Side-chain replacements in a minibinder against a MarR-type protein

The target was an HTH marR-type domain-containing protein from Bacillota.

Target sequence: MCRPLCQELNLPQTAFDILMFLANNPAYRTASDIVEVRKLKANLVSVNVDRLVREGYLTRQTVDGDRRKVELICTDRASDVISRGQQLQRSFMDQLLAGMDANTRSILNNVVHVMEDNIDNILNSQHTGGQHE

Starting binder sequence: QNLSSEKILKGLELARERVKKAKSKKEKQEILGVANILAYANALVWEKGGSTDDLEKAFDLLKEIKKEANKN

Structure prediction before any mutation:
């Protein structure tokens, strides 16, 4: 179901996912952020970021005050792709959550966080000190 | 942002194995309910820029769990 949505945008799936990550999470701006949050290998992130820069969807900028830190900026050319991706995401979620208001969706999100923590505890069979928040 | 599609998928894989071993319709329906919530959790991660492959895997697993819950 979701694979045709990504294919309509004519981008490799990982590149599209990275572009949407940056667009939907403006607090995360570096390749390092993508590696850490998406749990992707650094070389995979590098290849796809290079692809996005080469095709004009991203630019790289150094950060004032830390010249070794490079931020990834979505370009004007990326606006149409991002908008289409966001529309496809909204359409899917609207169908999935039909009849649910914003409050109910917020409650479900909290339930998901609790369940994720419980899954961690199940998969992490250590007796001591292995738990996390 | 600490939601992890990998952990959610592992939860769905556990649910799939449990539904195969479930002995009652009540237990099967409880497992399916958990699986629905976990598939929804992957949709939330995907909406915030998560993996499209993981979303597809989540719904494939949900489909399998539903079929197993309606069998035996």
């Amino acid at each position: 179901m979701c694979r045709p949505l990504c294919q309509e945008l004519n981008l490799p799936q990982t590149a599209f996912d990275i572009l949407m990550f940056l667009a939907n999470n403006p607090a995360y701006r570096t390749a390092s952020d993508i590696v850490e949050v998406r749990k992707l290998k650094a070389n995979l992130v590098s290849v796809n970021v290079d692809r996005l820069v080469r095709e004009g969807y991203l630019t790289r900028q150094t950060v004032d005050g830390d010249r070794r830190k490079v931020e990834l900026i979505c370009t004007d050319r990326a606006s149409d792709v991002i908008s289409r991706g966001q529309q496809l995401q909204r359409s899917f979620m609207d169908q999935l959550l039909a009849g649910m208001d914003a409050n109910t969706r917020s409650i479900l999100n909290n339930v998901v966080h609790v369940m994720e923590d419980n899954i961690d505890n199940i998969l992490n069979s250590q007796h001591t000190g292995g738990q996390h928040e | 942002q600490n939601l992890s599609s990998e952990k959610i998928l592992k939860g769905l894989e556990l649910a799939r194995e449990r539904v195969k071993k479930a002995k009652s319709k009540k237990e099967k329906q409880e497992i399916l309910g958990v699986a629905n919530i976990l598939a929804y959790a992957n949709a939330l991660v995907w909406e915030k820029g998560g993996s499209t492959d993981d979303l597809e895997k989540a719904f494939d697993l949900l489909k399998e769990i539903k079929k197993e819950a309606n069998k035996n």

All structures and binding outcomes described here were computational predictions, and none was measured experimentally.

The first candidate, Ala41Val + Trp46Thr + Ser51Gln + Thr52Leu, was strongly disfavored by the calculation relative to the starting design. It could not be placed reliably on the target, so its contacts were unknown. Originally, binder Trp46 had rested against target Gln89 and Phe92, and binder Thr52 had hydrogen-bonded to target Asp17. Losing the broad ring and the hydroxyl at these sites may have contributed.

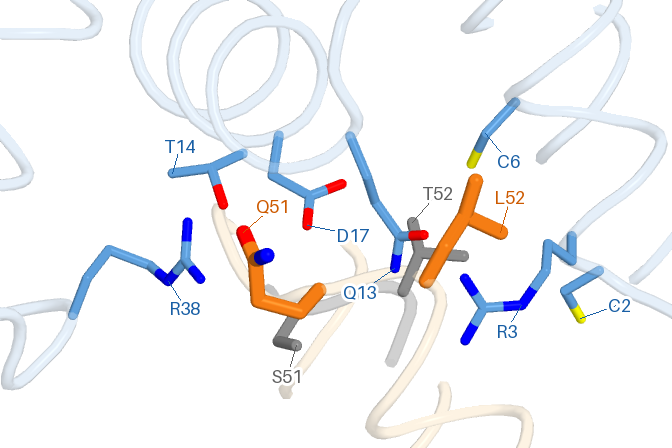
Thr52Leu and Ser51Gln overlaid on the earlier pose near target Gln13, Asp17 and Arg38, with old side chains gray, new ones orange and target residues blue. Dashes in these pictures mark polar contacts in a single prediction; the text follows the consensus of the predictions, so the two can differ.

Lys7Ile + Tyr40Met + Glu47Gln + Glu56Arg had a large negative predicted effect and gave no dependable complex. Binder Lys7 and Glu56 had formed salt bridges with target Asp120 and Arg3, respectively, while binder Tyr40 had lain among target Met93, Leu97, Leu108 and Val112. Removing one charge, reversing another and giving up the aromatic ring were all plausible costs.

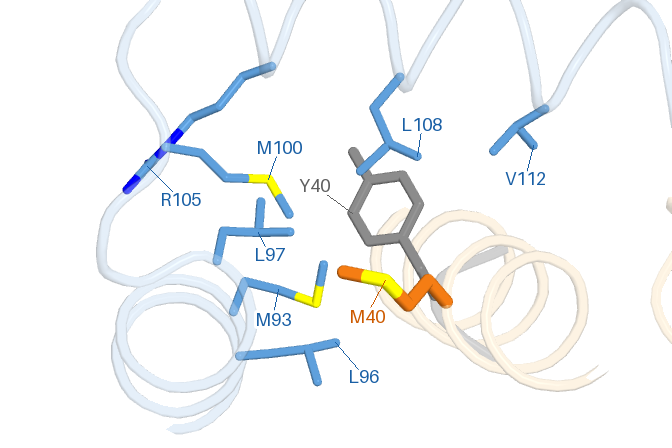
Tyr40Met beside target Met93, Leu97, Leu108 and Val112.

With Ser4Phe + Leu44Tyr + Lys48Arg, the modelled interaction became much weaker, and the binder's position was uncertain. Binder Ser4 and Lys48 had made backbone hydrogen bonds to target Glu116 and Asn25, and binder Leu44 had only grazed target Met93, Asn109 and Val112. All three new side chains were larger, so crowding was one possible cause.

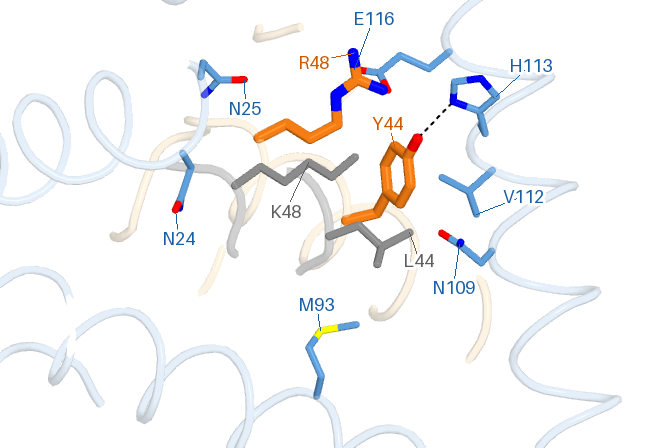
Leu44Tyr and Lys48Arg with target Asn25, Met93, Asn109 and Val112.

Trp46Leu + Gly49Trp + Asp53Leu was predicted to diminish binding sharply, leaving no credible bound arrangement. Binder Gly49, in the loop between the second and third helices, had made a backbone hydrogen bond to target Arg38, and a bulky residue may have distorted that turn. The candidate also removed the binder's Trp46 ring and the Asp53 charge that had paired with target Arg3.

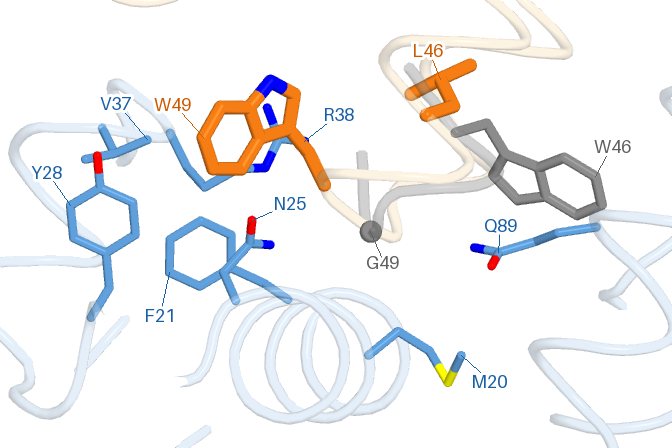
Gly49Trp and Trp46Leu with target Phe21, Asn25, Arg38 and Gln89.

For Asn2Ser + Tyr40Leu + Leu44Glu + Trp46Phe, the predicted effect was strongly negative, and the starting design remained the best so far. No trustworthy complex emerged. The binder's second helix had been given smaller side chains at positions 40 and 46, along with a charge near target Met93 and Val112, which probably suited this largely nonpolar surface poorly.

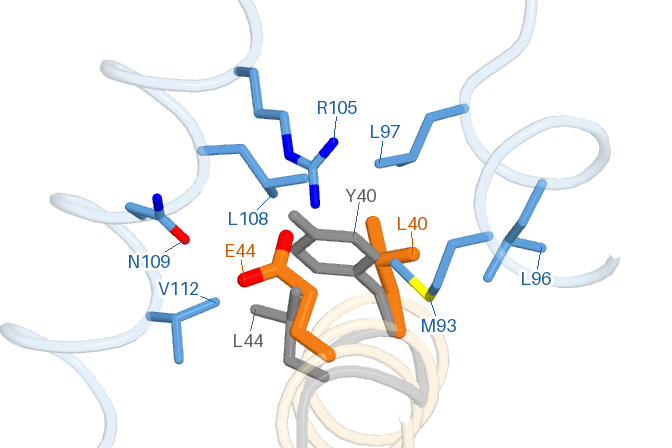
Tyr40Leu and Leu44Glu facing target Met93, Leu97, Leu108 and Val112.

Asp53Glu left predicted binding essentially unchanged and was not kept. In the binder's third helix, Asp53 had formed a salt bridge with target Arg3, whereas the longer glutamate found no lasting partner. Binder Leu38 also lost its contact with target Met115. The bridge thus appeared dispensable, perhaps because binder Glu56 paired with the same arginine.

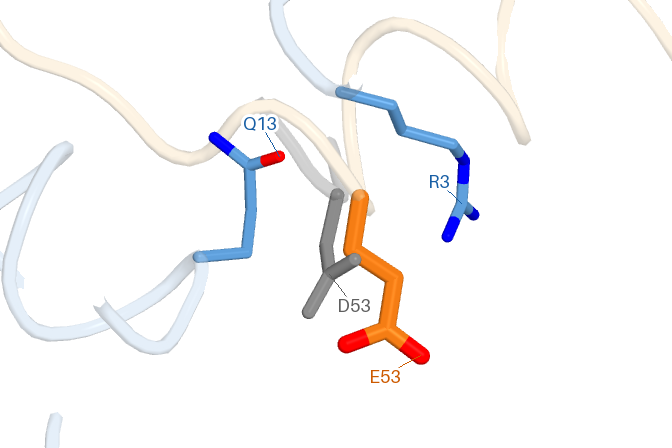
Asp53Glu near target Arg3 and Gln13.

Ser51Lys was neither favored nor disfavored by the calculation and was set aside. The binder's loop serine had only brushed target Asp17 and Arg38, while lysine lay against target Arg38 and Leu40. Any benefit from the added contact may have been offset by placing two positive charges close together.

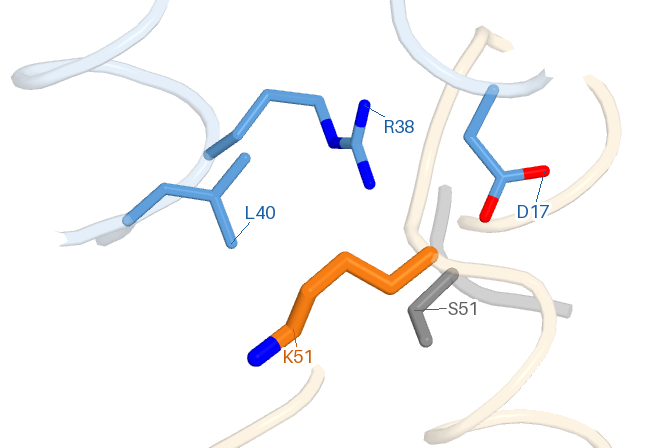
Ser51Lys with target Asp17, Arg38 and Leu40.

Asn42Gln was predicted to boost binding and became the best design so far. Neither amide at this position in the binder's second helix touched the target consistently. Elsewhere, binder Leu3 lost contact with target His113, and binder Ser4 lost its backbone hydrogen bond to target Glu116. The contacts did not explain the gain.

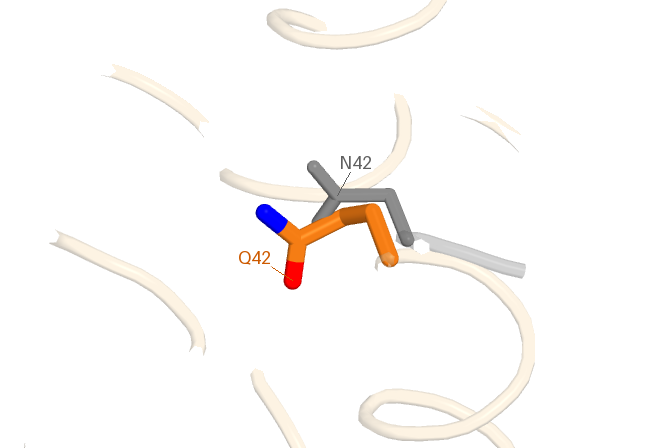
Asn42Gln on the binder, with no target residue near enough to be drawn.

Added to that design, Lys10Asn + Ala43Glu + Gly50Gln + Ser51Asp was expected to reduce affinity greatly, and no reliable placement was found. Binder Ala43 had sat against target Met93, an awkward neighbor for a carboxylate, and binder Lys10 had reached target Leu123. The loop replacements may also have restricted the backbone and brought a negative charge near target Asp17.

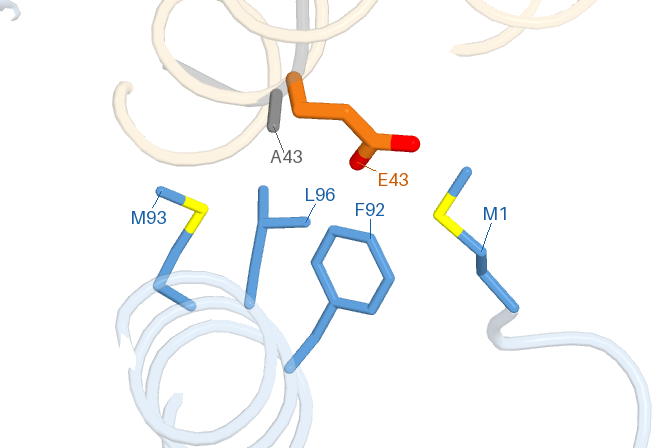
Ala43Glu beside target Phe92, Met93 and Leu96.

The predicted effect of Lys48Asn was neutral, and it was not carried forward. Both residues, at the end of the binder's second helix, made a backbone hydrogen bond to target Asn25, which suggested that the side chain mattered little. New contacts from binder Leu3 to target Val112 and from binder Trp46 to target Met1 brought no evident advantage.

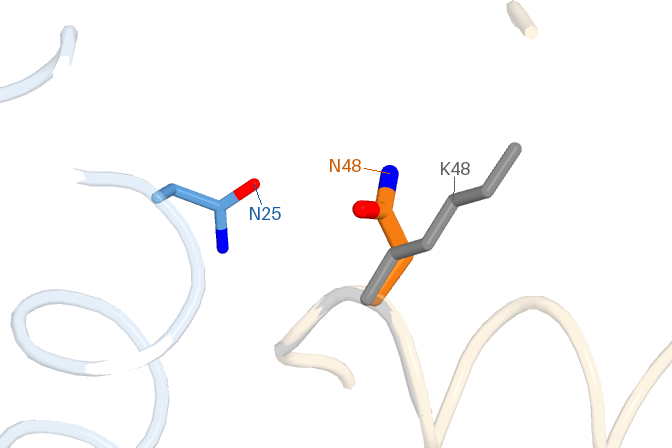
Lys48Asn next to target Asn25.

With Leu3Phe + Lys10Ile + Ala41Gly + Leu44Val, the modelled interaction grew stronger, and all four joined Asn42Gln in the best design so far. Binder Leu3 had lacked a stable contact, whereas phenylalanine spread across target Asn109, Val112, His113 and Glu116. Binder Ile10 preserved the contact with target Leu123, and the smaller Gly41 and Val44 met the target only lightly.

Binder Ser4 regained its backbone hydrogen bond to target Glu116, and binder Tyr40 exchanged target Met93 for Asn109. The new ring may have covered the target helix better, with its smaller neighbors making room, but no replacement was tested alone.

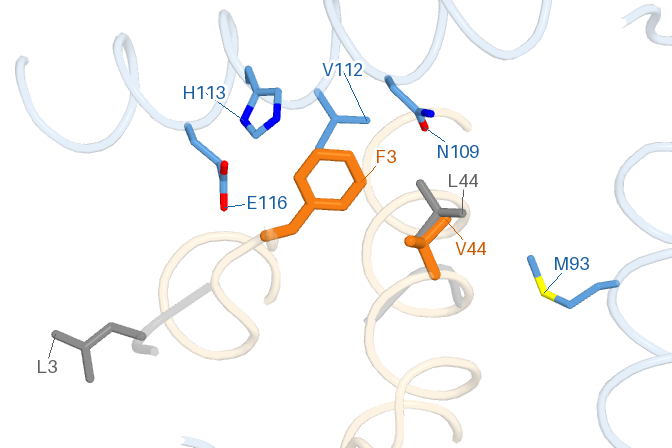
Leu3Phe and Leu44Val near target Asn109, Val112, His113 and Glu116, with the old binder overlaid on the new pose.

Phe3Leu + Ile37Leu + Leu55Ser + Phe59Tyr was heavily disfavored by the calculation and yielded no convincing complex. Besides removing the new ring, it altered binder Ile37, which had lain against target Leu108, Val111 and Met115. It also added hydroxyls where binder Leu55 and Phe59 had met target Met1 and Phe92. Several nonpolar contacts probably suffered together.

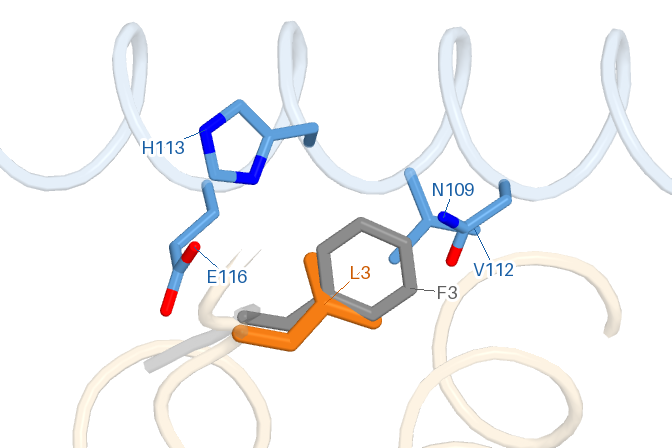
Phe3Leu with target Asn109, Val112, His113 and Glu116.

Glu47Gln made no appreciable difference to predicted binding and was not retained. Like the binder's glutamate, glutamine made a backbone hydrogen bond to target Asn24 and leaned on target Met93. Neither contact requires a charge, which could explain why a neutral residue of similar shape served equally well.

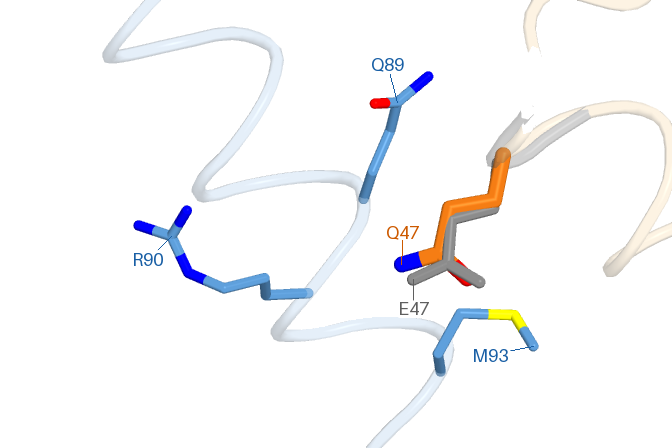
Glu47Gln near target Gln89, Arg90 and Met93.

Ile37Leu + Trp46Tyr + Gly50Asp + Phe59Ala was predicted to diminish binding severely, and the bound geometry was unresolved. Binder Trp46 and Phe59 had both touched target Phe92, so shrinking them together may have uncovered that ring. Aspartate also replaced a flexible loop glycine near target Asp17 and Arg38.

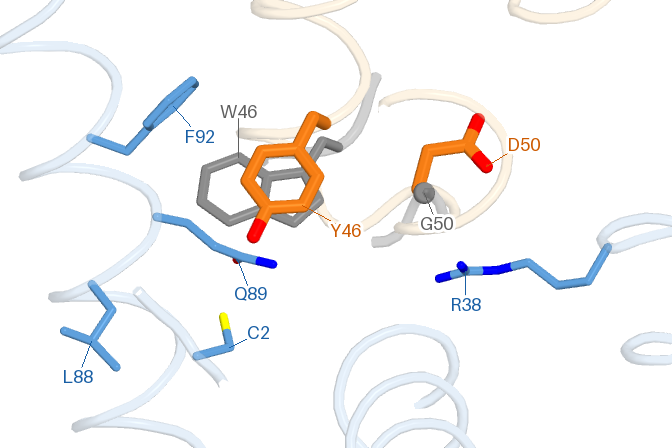
Trp46Tyr and Gly50Asp with target Arg38, Gln89 and Phe92.

Asn2Pro + Val34Ala + Thr52Tyr was expected to enhance affinity and was adopted as the best design so far. At the start of the binder's third helix, Tyr52 gave up threonine's side-chain hydrogen bonds to target Gln13 and Asp17. It kept the backbone bond to Asp17 and lay against target Cys2 and Arg3 as well as Gln13.

Binder Pro2 and Ala34 only skimmed target His113 and Met115, respectively, the latter more loosely than valine had, and binder Leu55 lost contact with target Met1. The broader reach of tyrosine was a plausible source of the gain, although its share could not be separated from the others.

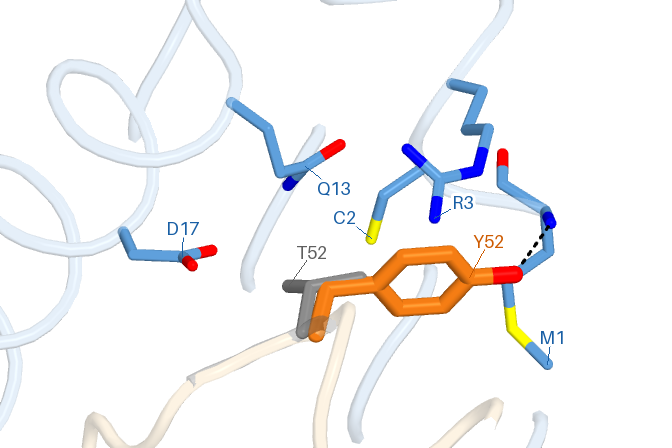
Thr52Tyr among target Cys2, Arg3, Gln13 and Asp17.

Ala34Trp + Ala43Arg + Gly49Thr + Ser51Trp had a large negative predicted effect, with no well-defined complex. Every replacement enlarged a small binder residue. Arginine brought bulk and charge to the site facing target Met93, and threonine may have strained the turn that had bonded to target Arg38.

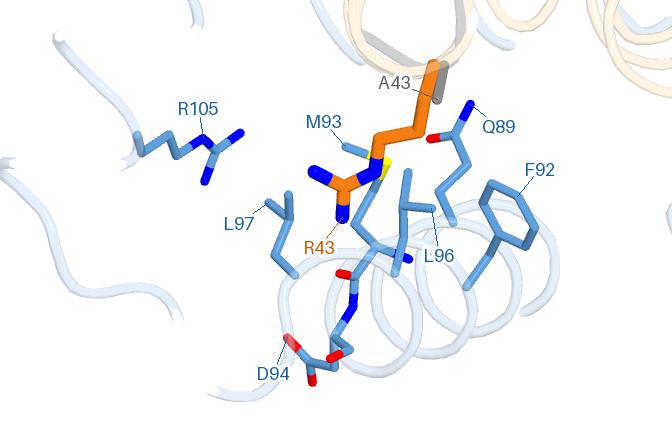
Ala43Arg overlaid on the earlier pose beside target Phe92, Met93, Leu96 and Leu97.

Lys7Arg + Glu47Pro + Tyr52His + Phe59Tyr made the modelled interaction far weaker. Many contacts survived: binder Arg7 kept the salt bridge to target Asp120, and binder His52 lost target Arg3 but hydrogen-bonded to the backbone of target Met1. Binder Pro47 touched target Gln89 instead of Met93, and binder Tyr59 held target Phe92 but lost Leu96.

Nearby, binder Ala43 shifted from target Met93 to Phe92, and binder Trp46 lost its backbone hydrogen bond to target Gln89. Proline, which lacks the amide hydrogen used in helical bonding, may have disturbed the end of the second helix, though the other replacements could also have contributed.

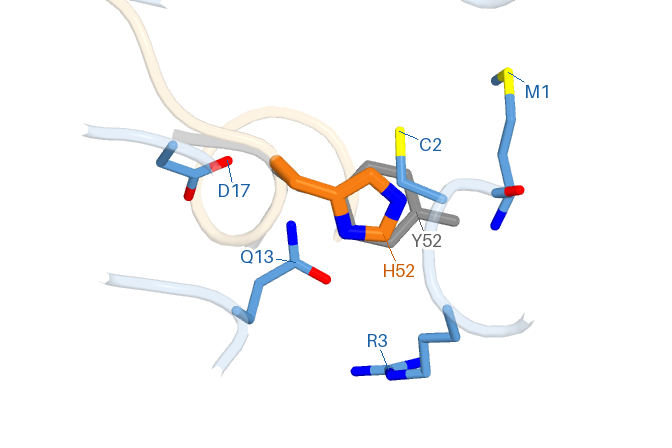
Tyr52His with target Met1, Cys2, Arg3, Gln13 and Asp17.

Phe3Gln + Lys7Gln + Ala43Val + Lys48Phe was strongly disfavored by the calculation. Binder Gln3 retained only target Glu116 from the patch that phenylalanine had covered, and binder Gln7 lacked the salt bridge to target Asp120. Binder Val43 reached target Phe92, Met93 and Leu96, while binder Phe59 lost Leu96. The backbone bond from position 48 to target Asn25 persisted. Losses near the binder's amino terminus may have outweighed the extra contacts of valine.

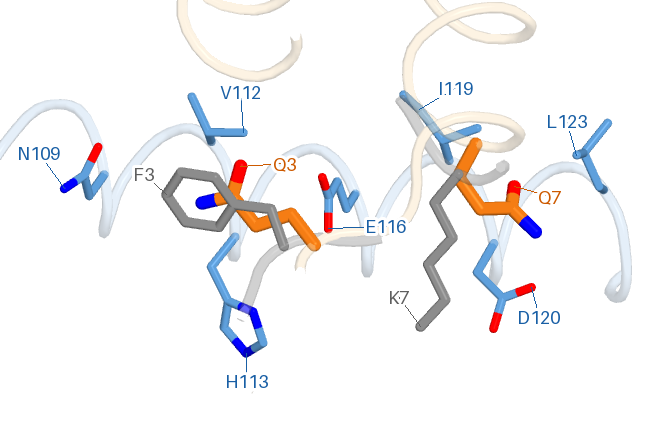
Phe3Gln and Lys7Gln with target Val112, His113, Glu116 and Asp120.

The best design overall carried Asn2Pro + Leu3Phe + Lys10Ile + Val34Ala + Ala41Gly + Asn42Gln + Leu44Val + Thr52Tyr. It was predicted to bind far better than the starting design, and its interface was modelled with confidence.

Final binder sequence: QPFSSEKILIGLELARERVKKAKSKKEKQEILGAANILAYGQAVVWEKGGSYDDLEKAFDLLKEIKKEANKN

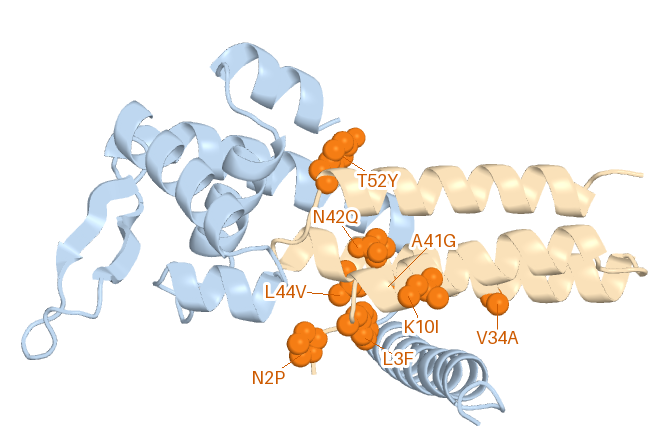
The whole final complex, with the target pale blue, the binder pale orange and side chains that differ from the start as orange spheres.

Taken together, the predictions favored aromatic and aliphatic side chains over the target's nonpolar helical surfaces. Binder Phe3, Ile37 and Tyr40 covered the region around target Leu108, Val112 and Met115, and binder Ile10 met target Ile119 and Leu123. Binder Trp46 and Phe59 shared target Phe92, a small Ala43 fitted against target Met93, and Tyr52 covered target Cys2, Arg3 and Gln13. Polar support came from binder Lys7 opposite target Asp120, acidic residues opposite target Arg3, and backbone bonds from binder positions 47 to 49 to target Asn24, Asn25 and Arg38. Binder Gln42 was the only replacement favored on its own, despite lacking a steady contact, while the single replacements at 47, 48, 51 and 53 were neutral.

The calculation disfavored candidates that replaced binder Phe3, Lys7, Tyr40, Trp46 or Phe59, put bulk or charge at position 43, or gave side chains to Gly49 or Gly50. Because those replacements always came in groups, each warning was tentative. The favored pattern was to keep the aromatic rings and complementary charges, with small residues between the rings and glycines in the turn.